User: The target is bacterial gluconokinase: MDGGTGRFVVMGVSGVGKTGTGTRLAQALGGRFVEGDDLHTAEARAKMAGGTPLTDEDRWPWLDRVGAALAEGEPPVVAACSALKRRYRDRLRASVPGLVFLHLVAERELVLKRLQRRKGHYMPPSLLDSQIEALEPLGADERGLRVSVEGPKEEVLQGLLRDLERL
The starting design is a 63-residue minibinder: SLSEEEKEEYAERFLEAVAEGIKKGKLDPEDIDVFIKLADRFLDAEDIEDEEARYILGFVDKN

Backbone model:
């Protein structure tokens, strides 16, 4: 069993703590962390800055850059990426054979509370609901784990590390 | 310059406009983390680039 190829995507809806859990996992494994949101192309960033929606044609280069970052250098490498749909995960997997997806999950109300506590700004619940509706769970044929983030961060990390040993 | 309360109002209106864009099929739920980060950076002011600040203000004014 090879959860030890050492290349992981931490996925899930906004507010589940992808960056926090991914950073802690990378540190625990002695590897590096990649924030997928930082890898949009200059062209895609300009479109978003101008109020123009991204299309799938914009998204494929972004996913390829995330895949390249995951494949580059020595493992372990952990990237954060929502990766809500199977076709996005398939694109990443094409770049990185043996890629493991770690789907962070929590009850909707907990995720919403986390989002709404940020810096005191209002978070429309419909943003989260649209991601829940768009989310395609990991298929049985996809290498990965569902990871509950509903406990203390250290317990979540230790549980994740144990589960990775058995993957 | 904008007060903290004015920045919070604009960030709220921005995220409401993003929610409306997703409902209309103009924006994609995959990108919500990016929009949340833009709103967070705007609220901090010192960390926001001029381009990002103009985006939020322009987005709110258009919507």
Where do they meet?

Advisor: Binder helix 2 lies across the site, placing acidic side chains near the target's K18, R59 and R118. Helix 1 rests against the target loop containing Y122 and P124, and helix 3 reaches the target's M48 and A49. All structures and binding outcomes here come from computational prediction, with nothing measured. Each mutant carries substitutions in the binder and is compared with the parent sequence, the best design up to that point.

User: What happens with A19V, I36Y and D40W?

Advisor: Computed binding goes down. V19 keeps alanine's contacts, and Y36 reaches the target's S14, L115 and L127. W40 lies against the target's R118 but cannot form aspartate's salt bridge, a plausible cost of trading charge for bulk.

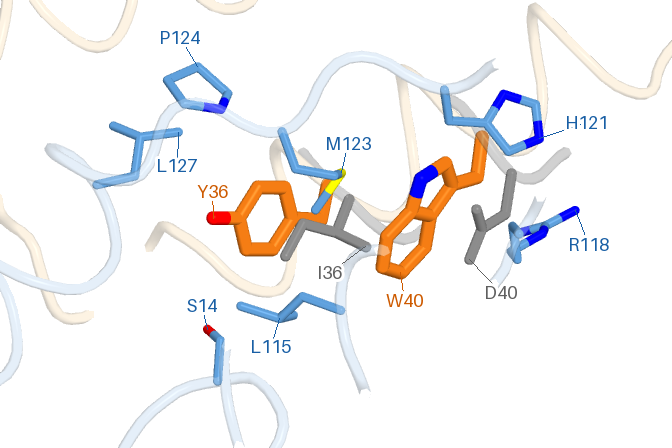
I36Y and D40W near target R118, M123 and L127, with old side chains gray, new ones orange and target residues blue. The close-ups each come from a single predicted structure, whose polar contacts are dashed; only those that persist from model to model count as bonds in the text.

User: And D28N, P29V and D40E?

Advisor: This mutant ranks lower. E40 preserves the salt bridge to target R118, but neutral N28 loses the one to target R59. V29 also gives up proline's contact and backbone hydrogen bond with target Q131. Either loss could contribute.

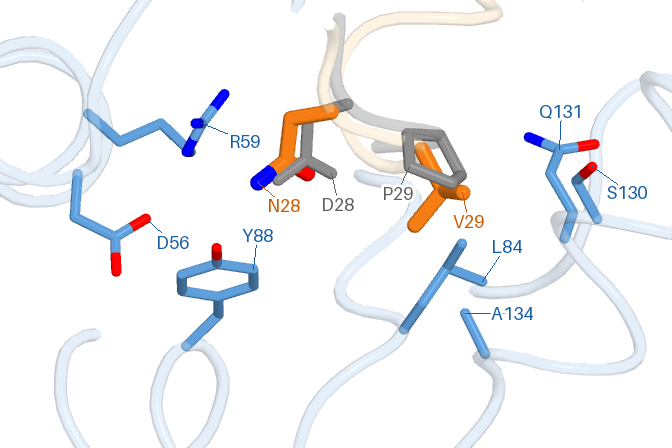
P29V and D28N near target R59, S130, Q131 and A134.

User: How about D28E, E30Q and D31V?

Advisor: The modelled interaction gets weaker. E28 still pairs with target R59 but approaches the like-charged target D56. Q30 loses the hydrogen bond to the target's A83 backbone, and V31 loses a salt bridge to R59. Together they probably suit this basic patch less well.

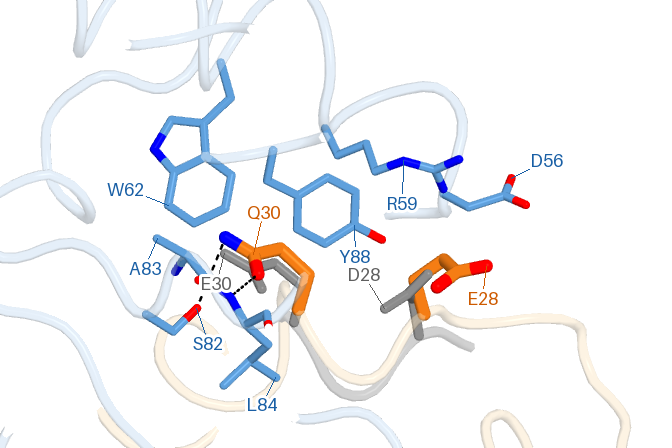
E30Q and D28E near target D56, R59, A83 and L84.

User: What do E30R, D31E and E51V do?

Advisor: Computed binding falls sharply, and the binder has no reliable placement, so new contacts cannot be read. In the parent, E30 accepts hydrogen bonds from the target backbone near R59. Arginine cannot do that and brings the opposite charge, making it a likely but unproven cause.

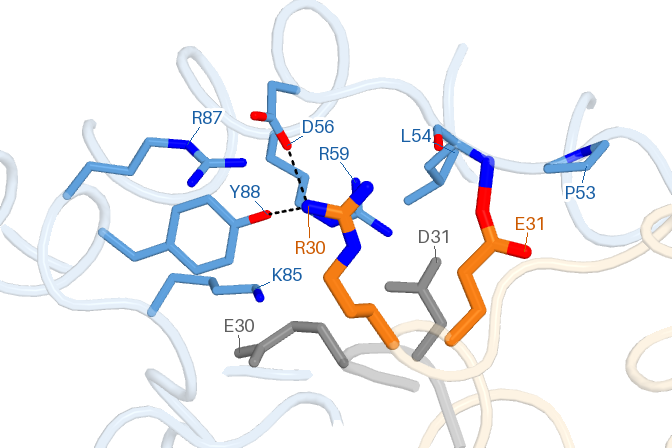
E30R and D31E near target D56, R59 and Y88.

User: What about L15F, D28I and K62T?

Advisor: The ranking is essentially unchanged. F15 adds contacts with the target's H121 and M123, I28 touches target R59 without a salt bridge, and T62 has no lasting contact. Gains may offset losses, or the charge at binder position 28 may be dispensable.

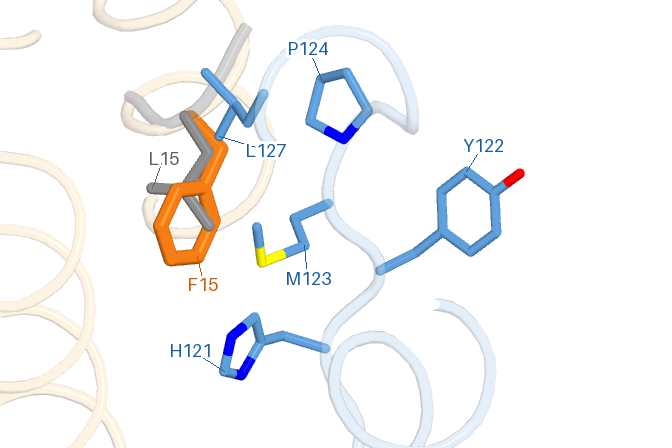
L15F beside target H121, M123, P124 and L127.

User: And E8K with Y55A?

Advisor: Computed binding goes up, and this becomes the parent sequence. Where E8 had no lasting contact, K8 hydrogen-bonds to the target's G120 backbone and touches H121. A55 keeps only target A49 from tyrosine's contacts, while binder F14 gains A49 and binder E12 bonds to the target's Y122 backbone. Removing the ring may let the helices settle closer, though neither substitution is tested alone.

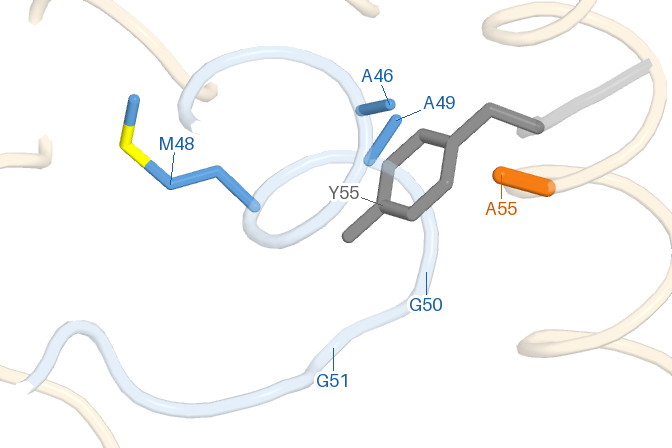
Y55A beside target M48, A49 and G51.

User: How do E12D and E52V fare?

Advisor: The pair is computed to be unfavorable. D12 still touches target Y122 but loses its backbone hydrogen bond and the H121 contact. V52 gives up a salt bridge to target R45, and binder L38 leaves the target's M48 and A49. Both flanks appear to loosen.

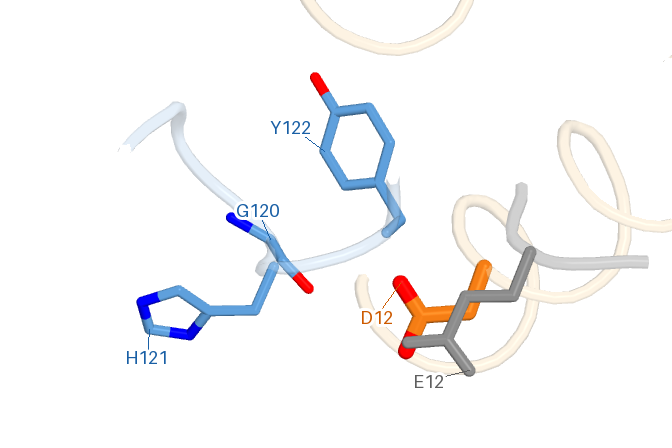
E12D beside target G120, H121 and Y122.

User: What about D28S and F59S?

Advisor: This mutant is expected to be a weaker binder. S28 hydrogen-bonds to target R59 but loses the salt bridge and a bond to target Y88. S59 touches only target G50, whereas phenylalanine also covered G51. Glycines expose backbone that a flat ring can cover, which may matter here.

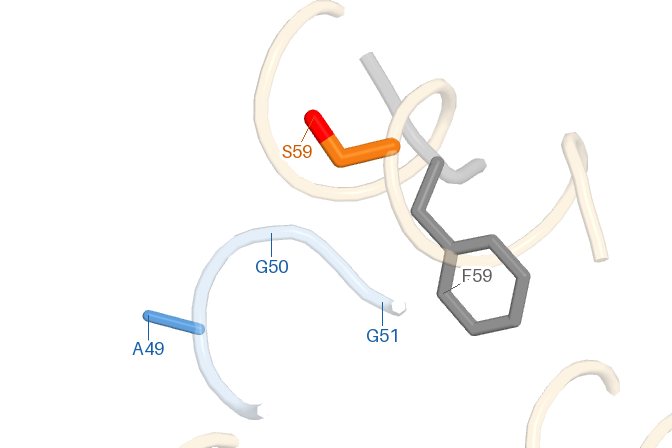
F59S beside target A49, G50 and G51.

User: And L15T, D40N and I56F?

Advisor: The modelled interaction gets much weaker, and the binder shifts position. T15 and N40 both hydrogen-bond to target Y122, while binder E12 loses its hold on that loop. N40 lacks the salt bridge to target R118, and F56 loses isoleucine's contact with target A49. The new bonds apparently cannot replace the old arrangement.

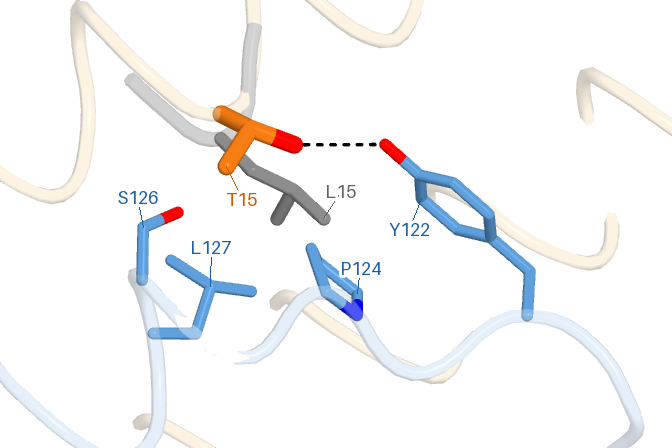
L15T near target Y122, P124 and L127, with the old binder laid onto the new pose.

User: What comes of F14W, P29N and L38I?

Advisor: It ranks lower. W14 and N29 add hydrogen bonds to the target backbone at A49 and S130, respectively. However, N29 loses target A134, and I38 keeps A49 but loses R45 and M48. Reduced nonpolar contact may outweigh the added bonds.

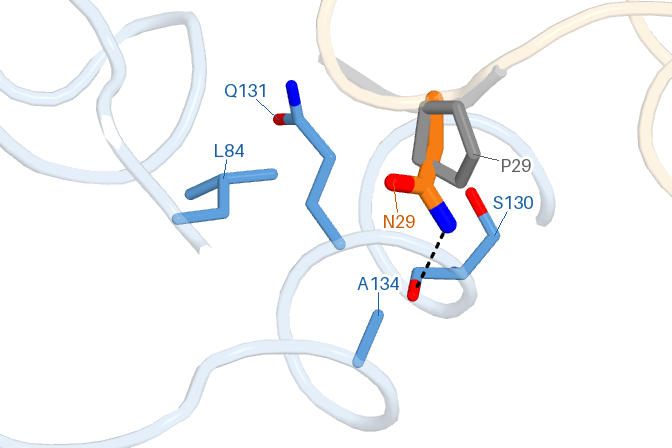
P29N beside target S130, Q131 and A134.

User: How about V34L and A55L?

Advisor: Computed binding holds about level, so the parent stays. L34 trades target D37 for H40 and R45 while keeping M48, and L55 adds target A46. Both positions seem to have room for leucine, without a net gain.

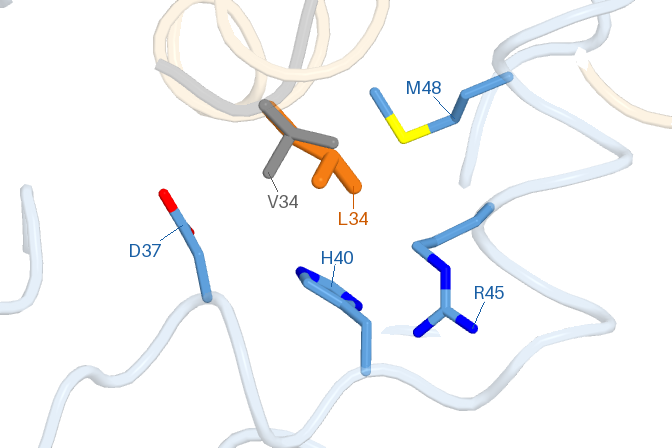
V34L among target D37, H40, R45 and M48.

User: And E16D with E52K?

Advisor: These are computed to be unfavorable. Either acid at position 16 only grazes the target's Y122 and P124. The clearer change is K52, which loses the salt bridge to target R45 and puts a positive charge in that region.

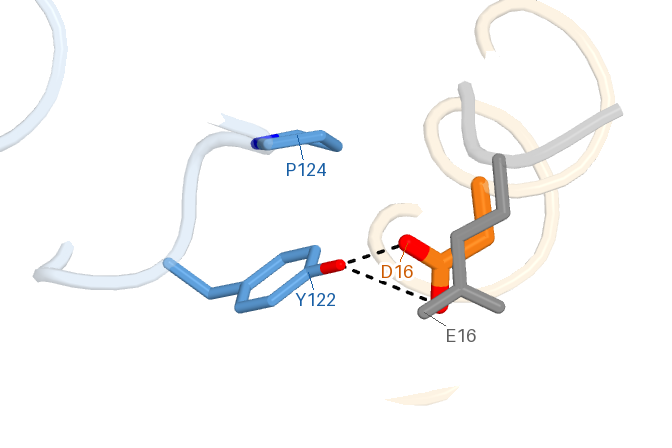
E16D near target Y122 and P124.

User: What happens with E12D, F14Y and V34S?

Advisor: The modelled interaction gets stronger, making this the parent sequence. Y14 keeps target A49 and adds a hydrogen bond to the M48 backbone. S34 hydrogen-bonds to target D37, a charged neighbor that valine could only touch. D12 this time retains glutamate's contacts, so its effect seems to depend on context. The two new hydroxyls plausibly explain the gain.

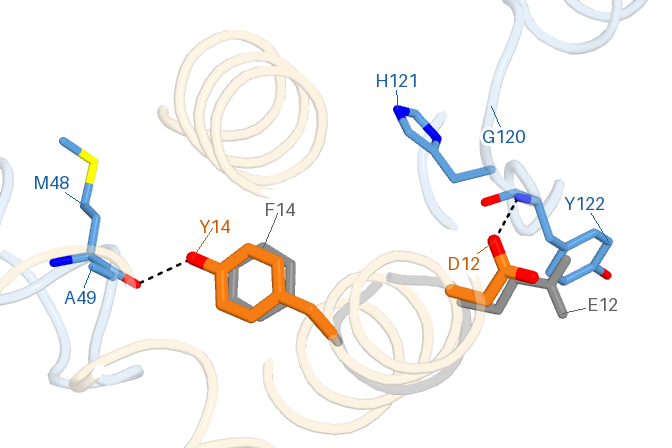
E12D and F14Y near target M48, A49, H121 and Y122.

User: What about A19P, L27D and P29I?

Advisor: Computed binding drops steeply, with no trustworthy arrangement of the complex. In the parent, A19 meets the target's P124 and L127, L27 meets G51, and P29 meets S130, Q131 and A134. Proline could disrupt helix 1, aspartate replaces a nonpolar contact, and isoleucine removes the rigid start of helix 2. Their effects cannot be separated.

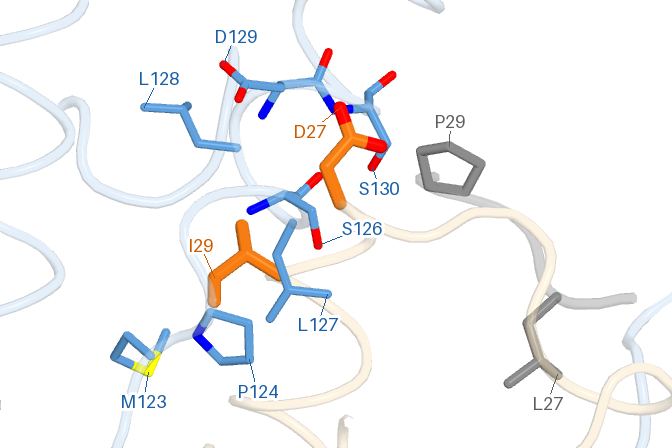
L27D and P29I, with the mutant laid onto the earlier pose and target M123 through S130 drawn.

User: And the reversions K8E and D12E?

Advisor: The mutant ranks about the same and is not kept. E8 only brushes target G120, and E12 touches target Y122 without the backbone hydrogen bond. These contacts seem optional here, hinting that Y55A, F14Y and V34S matter more.

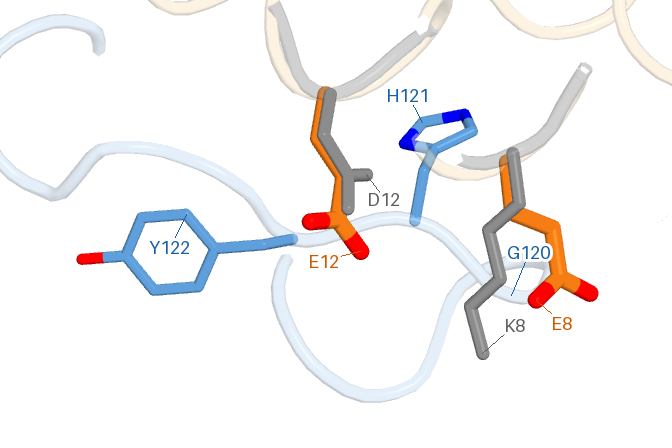
D12E and K8E near target G120, H121 and Y122.

User: How do L43Q and E52I do?

Advisor: Computed binding hardly moves, and the parent stays. Q43 adds a hydrogen bond to target H121, and I52 meets the target's A46 and A49. In this parent E52 only skims target R45, which may explain why replacing it is now tolerated.

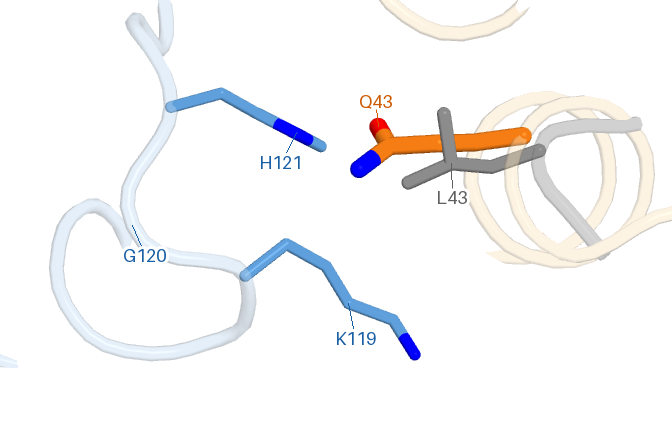
L43Q beside target K119, G120 and H121.

User: What about A11G and Y14F?

Advisor: This is expected to be a weaker binder. G11 nearly loses alanine's contact with target H121, and F14 keeps target A49 but cannot hydrogen-bond to the M48 backbone. That supports a role for the hydroxyl, although glycine may also destabilize the helix.

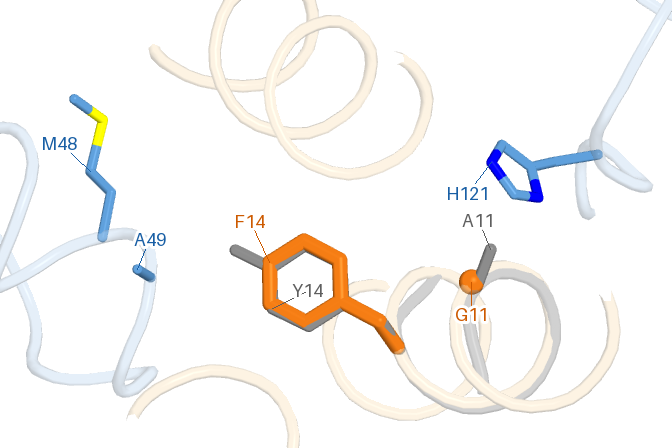
Y14F and A11G near target M48, A49 and H121.

User: Which design is best overall?

Advisor: The one carrying E8K, E12D, F14Y, V34S and Y55A ranks far higher than the start and has a confidently predicted interface. Its sequence is: SLSEEEKKEYADRYLEAVAEGIKKGKLDPEDIDSFIKLADRFLDAEDIEDEEARAILGFVDKN

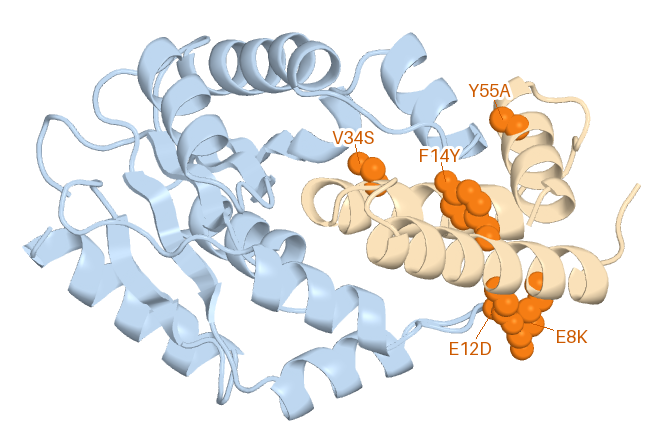
The final complex, with the target pale blue, the binder pale orange and side chains that differ from the start as orange spheres.

User: So what does this target want from a binder?

Advisor: The predictions favor a polar, largely acidic face on helix 2. Binder E30 bonds to the target's A83 and L84 backbone, while D31, D33 and D40 pair with the target's R59, K18 and R118. Binder D28 also pairs with R59, though one mutant tolerates its loss. Hydroxyls appear useful at binder Y14, facing the target's M48 backbone, and S34, facing target D37.

Nonpolar contacts surround these. Binder P29 sits against target Q131 and A134, and L15, A19, I32 and I36 cover the target's M123, P124 and L127. Binder L38, I56 and F59 cover the target stretch from M48 to G51, where alanine or leucine at binder position 55 looks preferable to tyrosine.

The predictions argue against a positive charge at binder position 30 or 52, removing the acid at 40, replacing P29, and putting proline or glycine in helix 1. Because substitutions always come in groups, these preferences are inferences, and extra contacts alone often bring no computed gain.